# A minibinder against a TnpB family endonuclease

The starting design, a 69-residue minibinder, laid its single strand between two strands of the target, an RNA-guided endonuclease of the TnpB family from Bacillota. Its three helices reached a neighboring helical surface and nearby loops.

Target: MEQSFKYRIYPNKMQKEQLSNMFGCVRFVYNYYLNKRIEIYKTDKSSFGYTKCSADLTKLKKQTEYEWLNKVDSTALQSSLKNLDTALKYFFEQPKFGFPKFKSKKTHSYSYTTKYTNGNIELTNKQIKLPKLGFVKIKVSRSIQGRILSATVS

Starting binder: GKRRFYVFIRAIDPDDLDDDDLREMLFELLIQYYIEGDEDLEDEVEETFEELGPEEGAEVYREFLRELR

Backbone model:
Amino acid sequence: MEQSFKYRIYPNKMQKEQLSNMFGCVRFVYNYYLNKRIEIYKTDKSSFGYTKCSADLTKLKKQTEYEWLNKVDSTALQSSLKNLDTALKYFFEQPKFGFPKFKSKKTHSYSYTTKYTNGNIELTNKQIKLPKLGFVKIKVSRSIQGRILSATVS
Amino acid sequence: GKRRFYVFIRAIDPDDLDDDDLREMLFELLIQYYIEGDEDLEDEVEETFEELGPEEGAEVYREFLRELR
């Protein structure tokens, strides 16, 4: 059975700056690829789905103008692409969900999700290790049972 | 500011992972391994493939390659 655990974390000043950068980058990636998927659809009606967005993002991160995307957790950026893909899928399956909207600083929820792979998330009684953030102080109120799937930071 | 920060951790009993979960996990690993070039994930790709099984695993690979076309 899947369970969800909420803990308060206490980032230091440098970690807060990195979190602000994480939130901005996931918003940027969402908006960039929403725009690109719209433009490609207008131009040739072809699909530009999740996997193609991921391949494009890998190339984008190599361009000088977008190298700052390499400073954040790549799995968080990948999750942002998945969120976009899910939102578009919902719209095309049931239009009442509405077309995905561009995110602004005022409307953005300021969160990101990273997924567990190869020890990239570690939890102890005092700290949680998160990609590109290091060990962050955490208040663990109860222990986690089972295999960690993902962490959403907000 | 004085904003509070939280982490929400999703966890699952390993016995509750089904083929749909494993297919999604393998697909995401293939993106990280082949597209993002994270070579450290080779063992995790192999383990997830083995856990899913050769028939279902091969189908995930075919879907992954098809989506790149």

Every structure here, and every gain, loss or tie, was computed rather than measured. Each mutant was compared with the parent sequence, the best design up to that point.

## The strand and its flanks

For R4I/F8T/Q32L, the predicted call was no difference. Ile4 still lay against the target's Arg8, without the like-charge pairing, and Leu32 reached the target's Gln78. Thr8 gave up packing on the target's Lys6 but kept the backbone hydrogen bond to Thr152, so strand pairing did not seem to need a ring here.

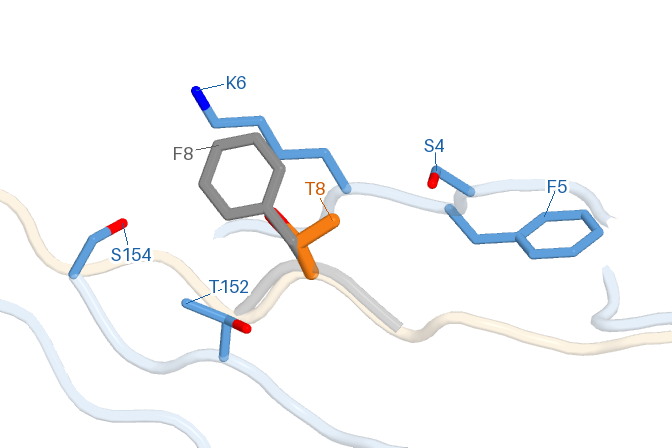
F8T near target Lys6 and Thr152, with the old side chain gray, the new one orange and target residues blue. Dashes in these pictures mark polar contacts in a single prediction; the discussion ignores those that don't recur across predictions.

The V7H/R10K/L41H variant was predicted to lose a great deal of affinity. It could not be placed reliably on the target, so its contacts were unknown. Val7 had sat among the target's Tyr7, Ile9, Ile128 and Ala151, and a polar histidine would plausibly suit that greasy site poorly, though the other swaps may have contributed.

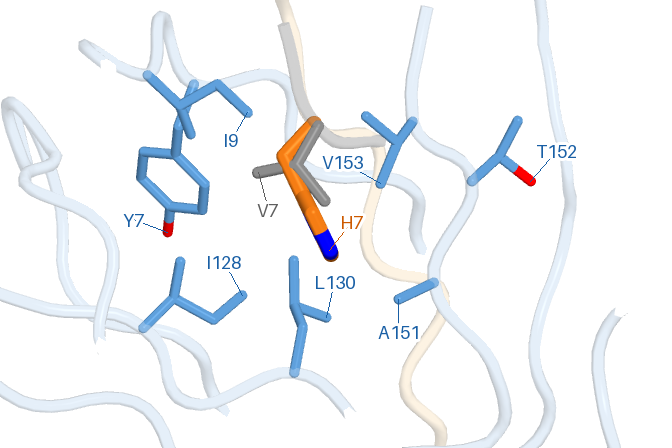
V7H with target Tyr7, Ile9, Ile128 and Ala151.

Following F5N/D13N, the modelled complex was about equally stable. Asn5 lost the ring's contacts with the target's Lys16 and Leu19 but hydrogen-bonded to the backbone of Ser154, perhaps a fair exchange. Asn13 stayed at the fringe of the interface.

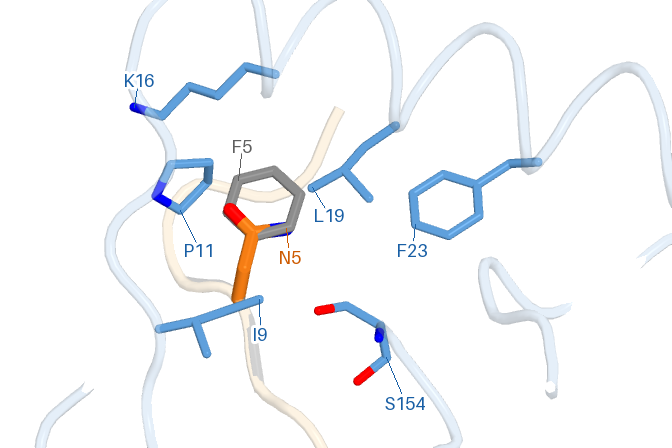
F5N with target Lys16, Leu19 and Ser154.

As far as predicted binding went, R3N/A11Y/D16Y was detrimental. Position 3 remained out of contact, and Tyr16 lost the aspartate's hydrogen bond to the backbone of the target's Met1. Tyr11 added packing on the target's Phe5, Ile144 and Ile148, yet may have been too bulky between the paired strands.

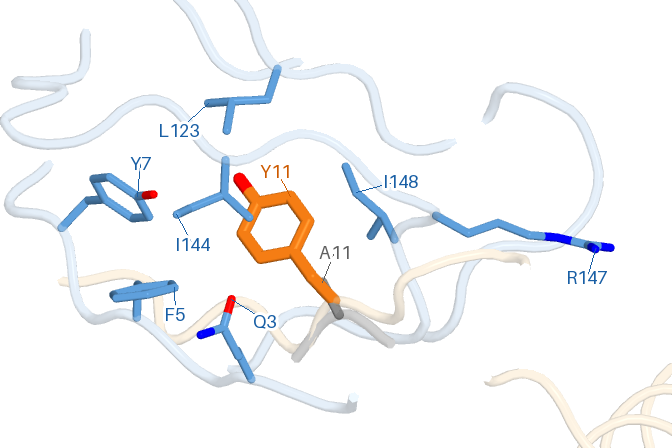
A11Y with target Phe5, Ile144 and Ile148.

The computed call on I9Y/E51Q was a tie. Tyr9 traded the target's Ile148 for Phe5, Leu123 and Ala151 while staying on Tyr7 and Ile144, so this hydrophobic site apparently had room for a ring. Gln51 gave up the salt bridge to the target's Arg147 at no evident net cost.

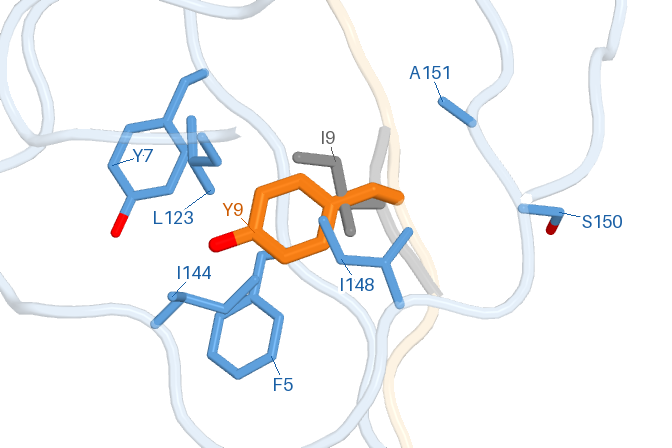
I9Y with target Phe5, Tyr7, Leu123 and Ile144.

The F8M/I12L/E67L variant was expected to lose affinity. Met8 shifted its packing from the target's Lys6 to Ser4 and Thr152, and Leu12 reproduced the isoleucine's contacts. Leu67, however, let go of the target's Thr51, and the binder's first helix stopped packing on Tyr50, which pointed to a loosened helical contact as the likelier cause.

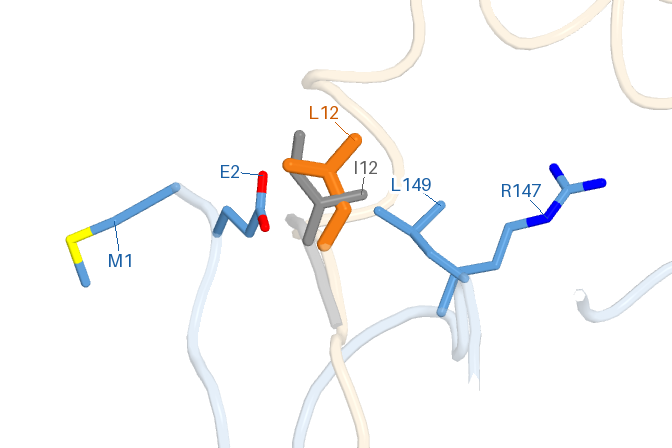
I12L with target Glu2, Arg147 and Leu149.

Following A11K/I12R/E36D, the modelled complex was far less stable. Yet Arg12 gained a salt bridge to the target's Glu2, and Asp36 gained hydrogen bonds to its Thr58 and Gln78. Lys11 hydrogen-bonded to the backbone of the target's Ile144 and pushed in beside Ile148 and Arg147. A long, charged side chain in that partly hydrophobic spot may have outweighed the additions.

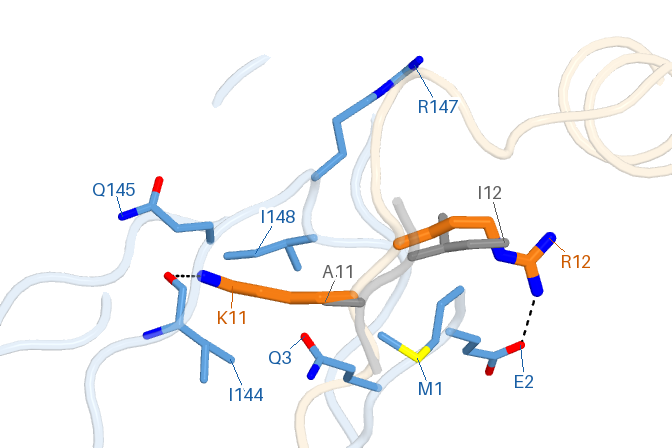
A11K and I12R with target Glu2, Ile144, Arg147 and Ile148.

## The helices and loops

For predicted binding, D16I/L41R was detrimental. Ile16 still touched the target's Met1 but, like Tyr16 earlier, did not hydrogen-bond to its backbone. Arg41 replaced packing on the target's Asn118 with a hydrogen bond to Thr117. Either change could have been responsible.

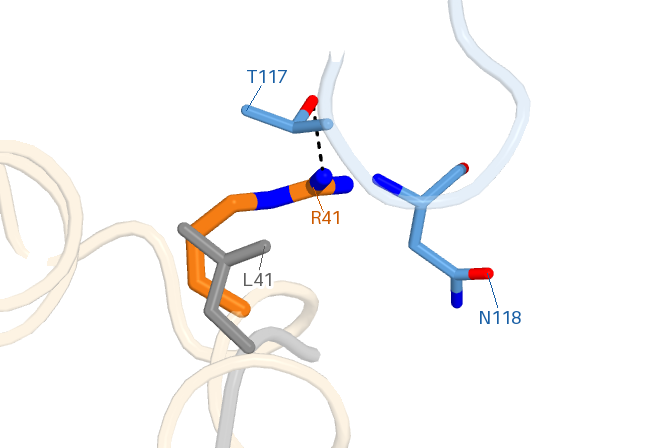
L41R with target Thr117 and Asn118.

R3K/P14L/E28K drew a predicted call of worse. Lys3 only grazed the target, while Leu14 settled against its Arg147. Glu28 had both packed on and hydrogen-bonded to the target's Tyr50; Lys28 did neither, and the binder's Phe27 also left that ring. The charge reversal may have unseated the helix.

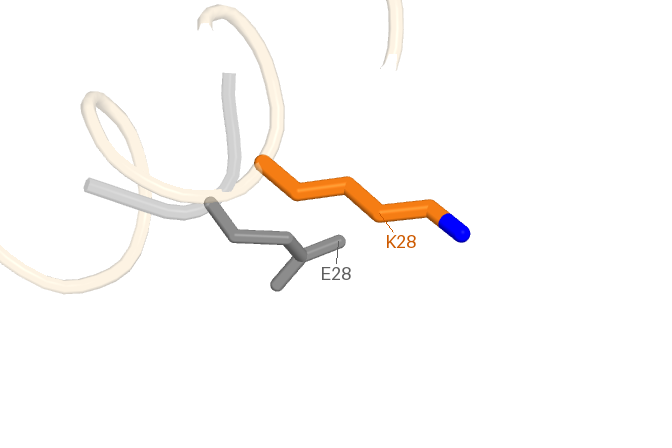
E28K, with the old binder laid onto the new pose and no target residue near enough to draw.

The R3M/D40S/E67Y variant was also expected to lose affinity. Met3 merely brushed the target's Arg8, and position 40 lost its backbone hydrogen bond to the target's Asn118. Tyr67 packed on the target's Thr51 without the glutamate's hydrogen bond. As in the Leu67 mutant, Phe27 came off the target's Tyr50, hinting that the glutamate helped seat the helices.

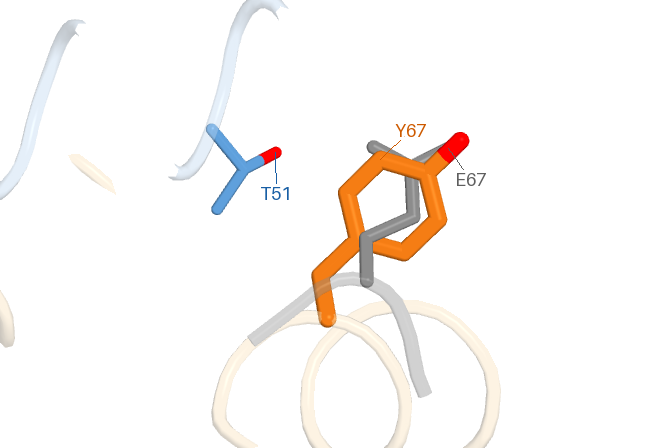
E67Y with target Thr51.

## The two faces of the strand

Following V7I/R10K, the modelled complex was about as stable as before. Ile7 stayed in the hydrophobic site, exchanging the target's Ile128 for Leu130 and Val153. Lys10 kept the backbone pairing but lost arginine's side-chain contacts, including the salt bridge to the target's Glu2. Since Lys10 was tolerated here, the earlier large drop more probably came from His7 or His41.

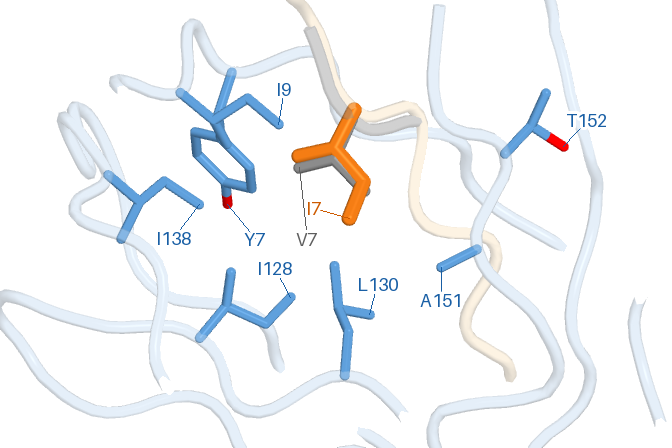
V7I with target Tyr7, Ile9, Ile128 and Leu130.

In predicted binding, A11G/E44D was detrimental. The shorter Asp44 lost the target's Thr117 and the hydrogen bond to Asn118. Gly11 kept its backbone bond to the target's Gln3, but glycine generally makes a strand floppier. Alanine may offer the best compromise between bulk and flexibility, although position 11 was never changed alone.

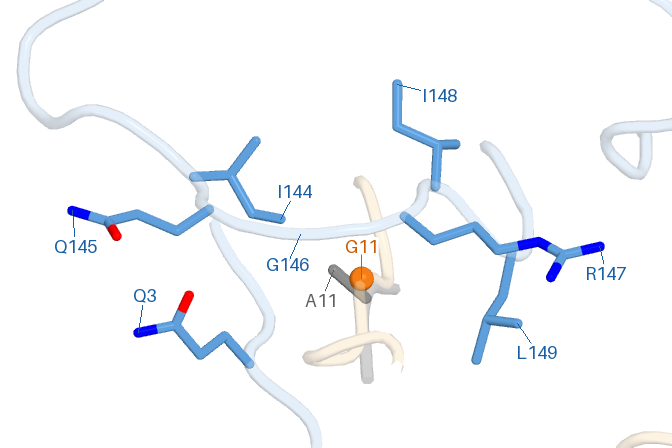
A11G with target Gln3, Ile144 and Ile148.

For F5Y/F8E/E51M, the computed call was no real difference. Tyr5 matched the phenylalanine's contacts, and Glu8 traded packing on the target's Lys6 for a hydrogen bond to Ser4. Met51 dropped the salt bridge to the target's Arg147, which the binder's Glu44 took over. The parent sequence was still the starting design.

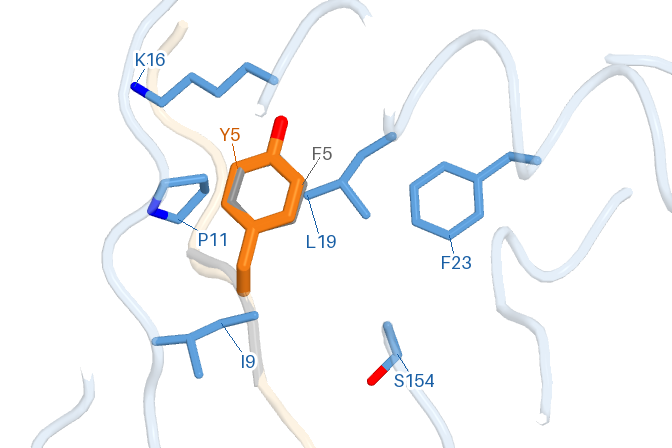
F5Y with target Ile9, Pro11, Lys16 and Leu19.

## The first helix and the strand

The F8E/Q32M/G57A variant was predicted to gain affinity and became the parent sequence. Glu8 hydrogen-bonded to the target's Ser4 and packed on Lys6, a polar setting suited to an acid. Met32 packed on the target's Thr75, which glutamine had only skimmed, and the binder's Glu28 found a salt bridge to Lys115. Ala57 made no lasting contact but may have steadied its helix. Glu8 had already appeared in a tie, so it could not take the credit alone.

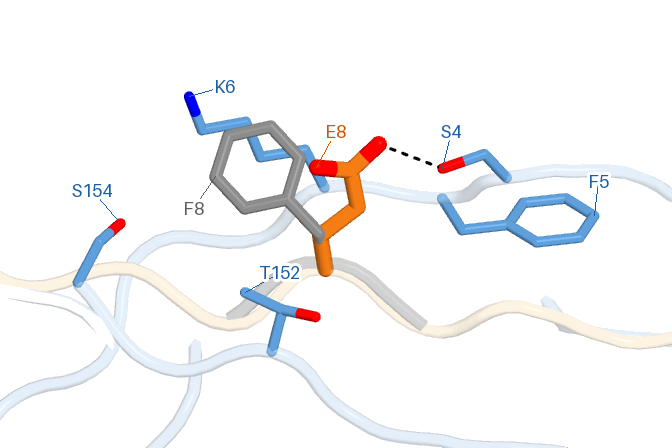
F8E with target Ser4, Lys6 and Thr152.

Following F5Y/F27Y, the modelled complex was more stable, and both swaps were kept. Tyr5 again preserved the ring's contacts, from the target's Ile9 to Leu19. Tyr27 stayed on the target's Tyr50 and added a hydrogen bond to Thr51. That new bond was the more likely source of the gain, though F27Y was not tested alone.

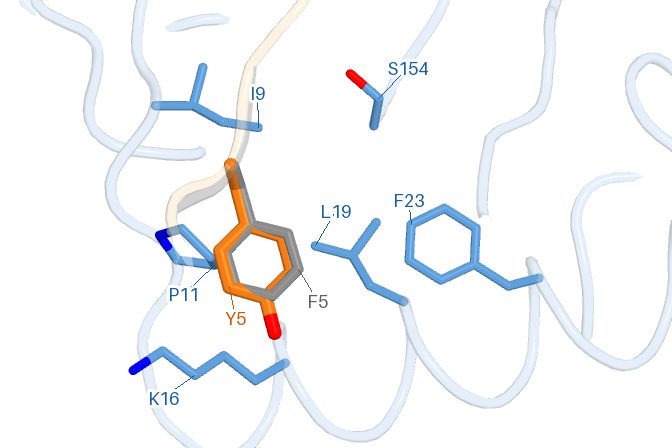
F5Y with target Pro11, Lys16 and Leu19.

As for predicted binding, L17M/D21L/M25I was beneficial, and all three swaps entered the parent sequence. Met17 lay on the target's Arg147 as leucine had, and Ile25 remained marginal. Where Asp21 had made no stable contact, Leu21 packed on the target's Leu149, plausibly helping to shield that nonpolar side chain from water.

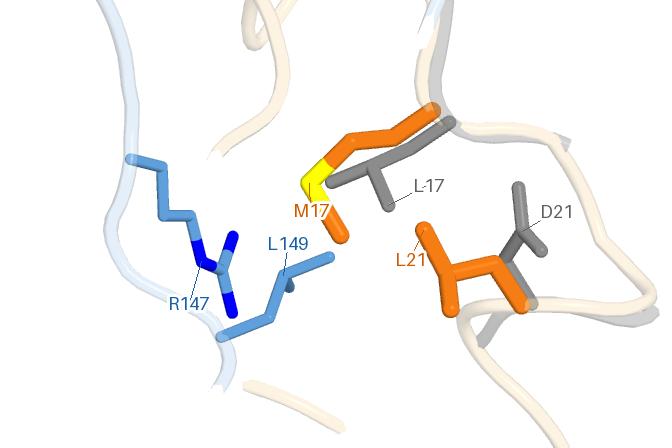
L17M and D21L with target Arg147 and Leu149.

The predicted call on Y6N/E44G/E51R was no difference, so the parent sequence stood. Asn6 kept the target's Lys6 and the backbone bond to Ser154 but lost Tyr7 and Arg8. Gly44 left the target altogether, and Arg51 put a like charge beside the target's Arg147. The contacts did not explain why this cost so little, but the tie weakened the case for blaming Asp44 earlier.

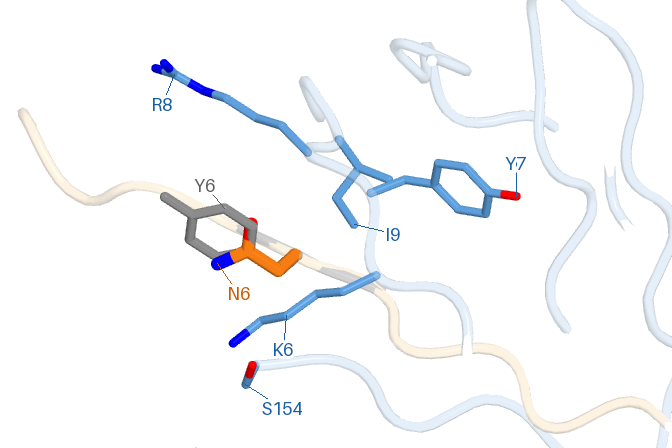
Y6N with target Lys6, Tyr7, Arg8 and Ser154.

## What the target asks of a binder

The best design carried F5Y/F8E/L17M/D21L/M25I/F27Y/Q32M/G57A. It had a confidently modelled interface and was predicted to bind far better than the start.

Final binder: GKRRYYVEIRAIDPDDMDDDLLREILYELLIMYYIEGDEDLEDEVEETFEELGPEEAAEVYREFLRELR

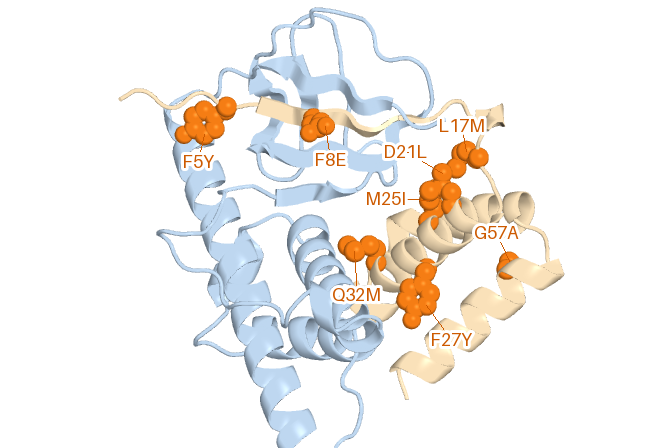
The final complex, with the target pale blue, the binder pale orange and the side chains changed from the start as orange spheres.

The predictions favored a strand, roughly binder residues 5 to 12, paired through its backbone on both edges. On its hydrophobic face they favored valine or isoleucine at 7, isoleucine or tyrosine at 9, and alanine at 11. The opposite face accepted polar residues, including glutamate at 8 beside the target's Ser4 and Lys6.

On the first helix, they favored leucine at 21 against the target's Leu149, tyrosine at 27 and glutamate at 28 around its Tyr50 and Thr51, and methionine at 32 on its Thr75. The salt bridge from position 51 appeared dispensable.

They argued against histidine at 7, a bulky residue or glycine at 11, lysine at 28, and replacing Asp16, Leu41 or Glu67. Because swaps always came in groups, these preferences remain inferences about any single position.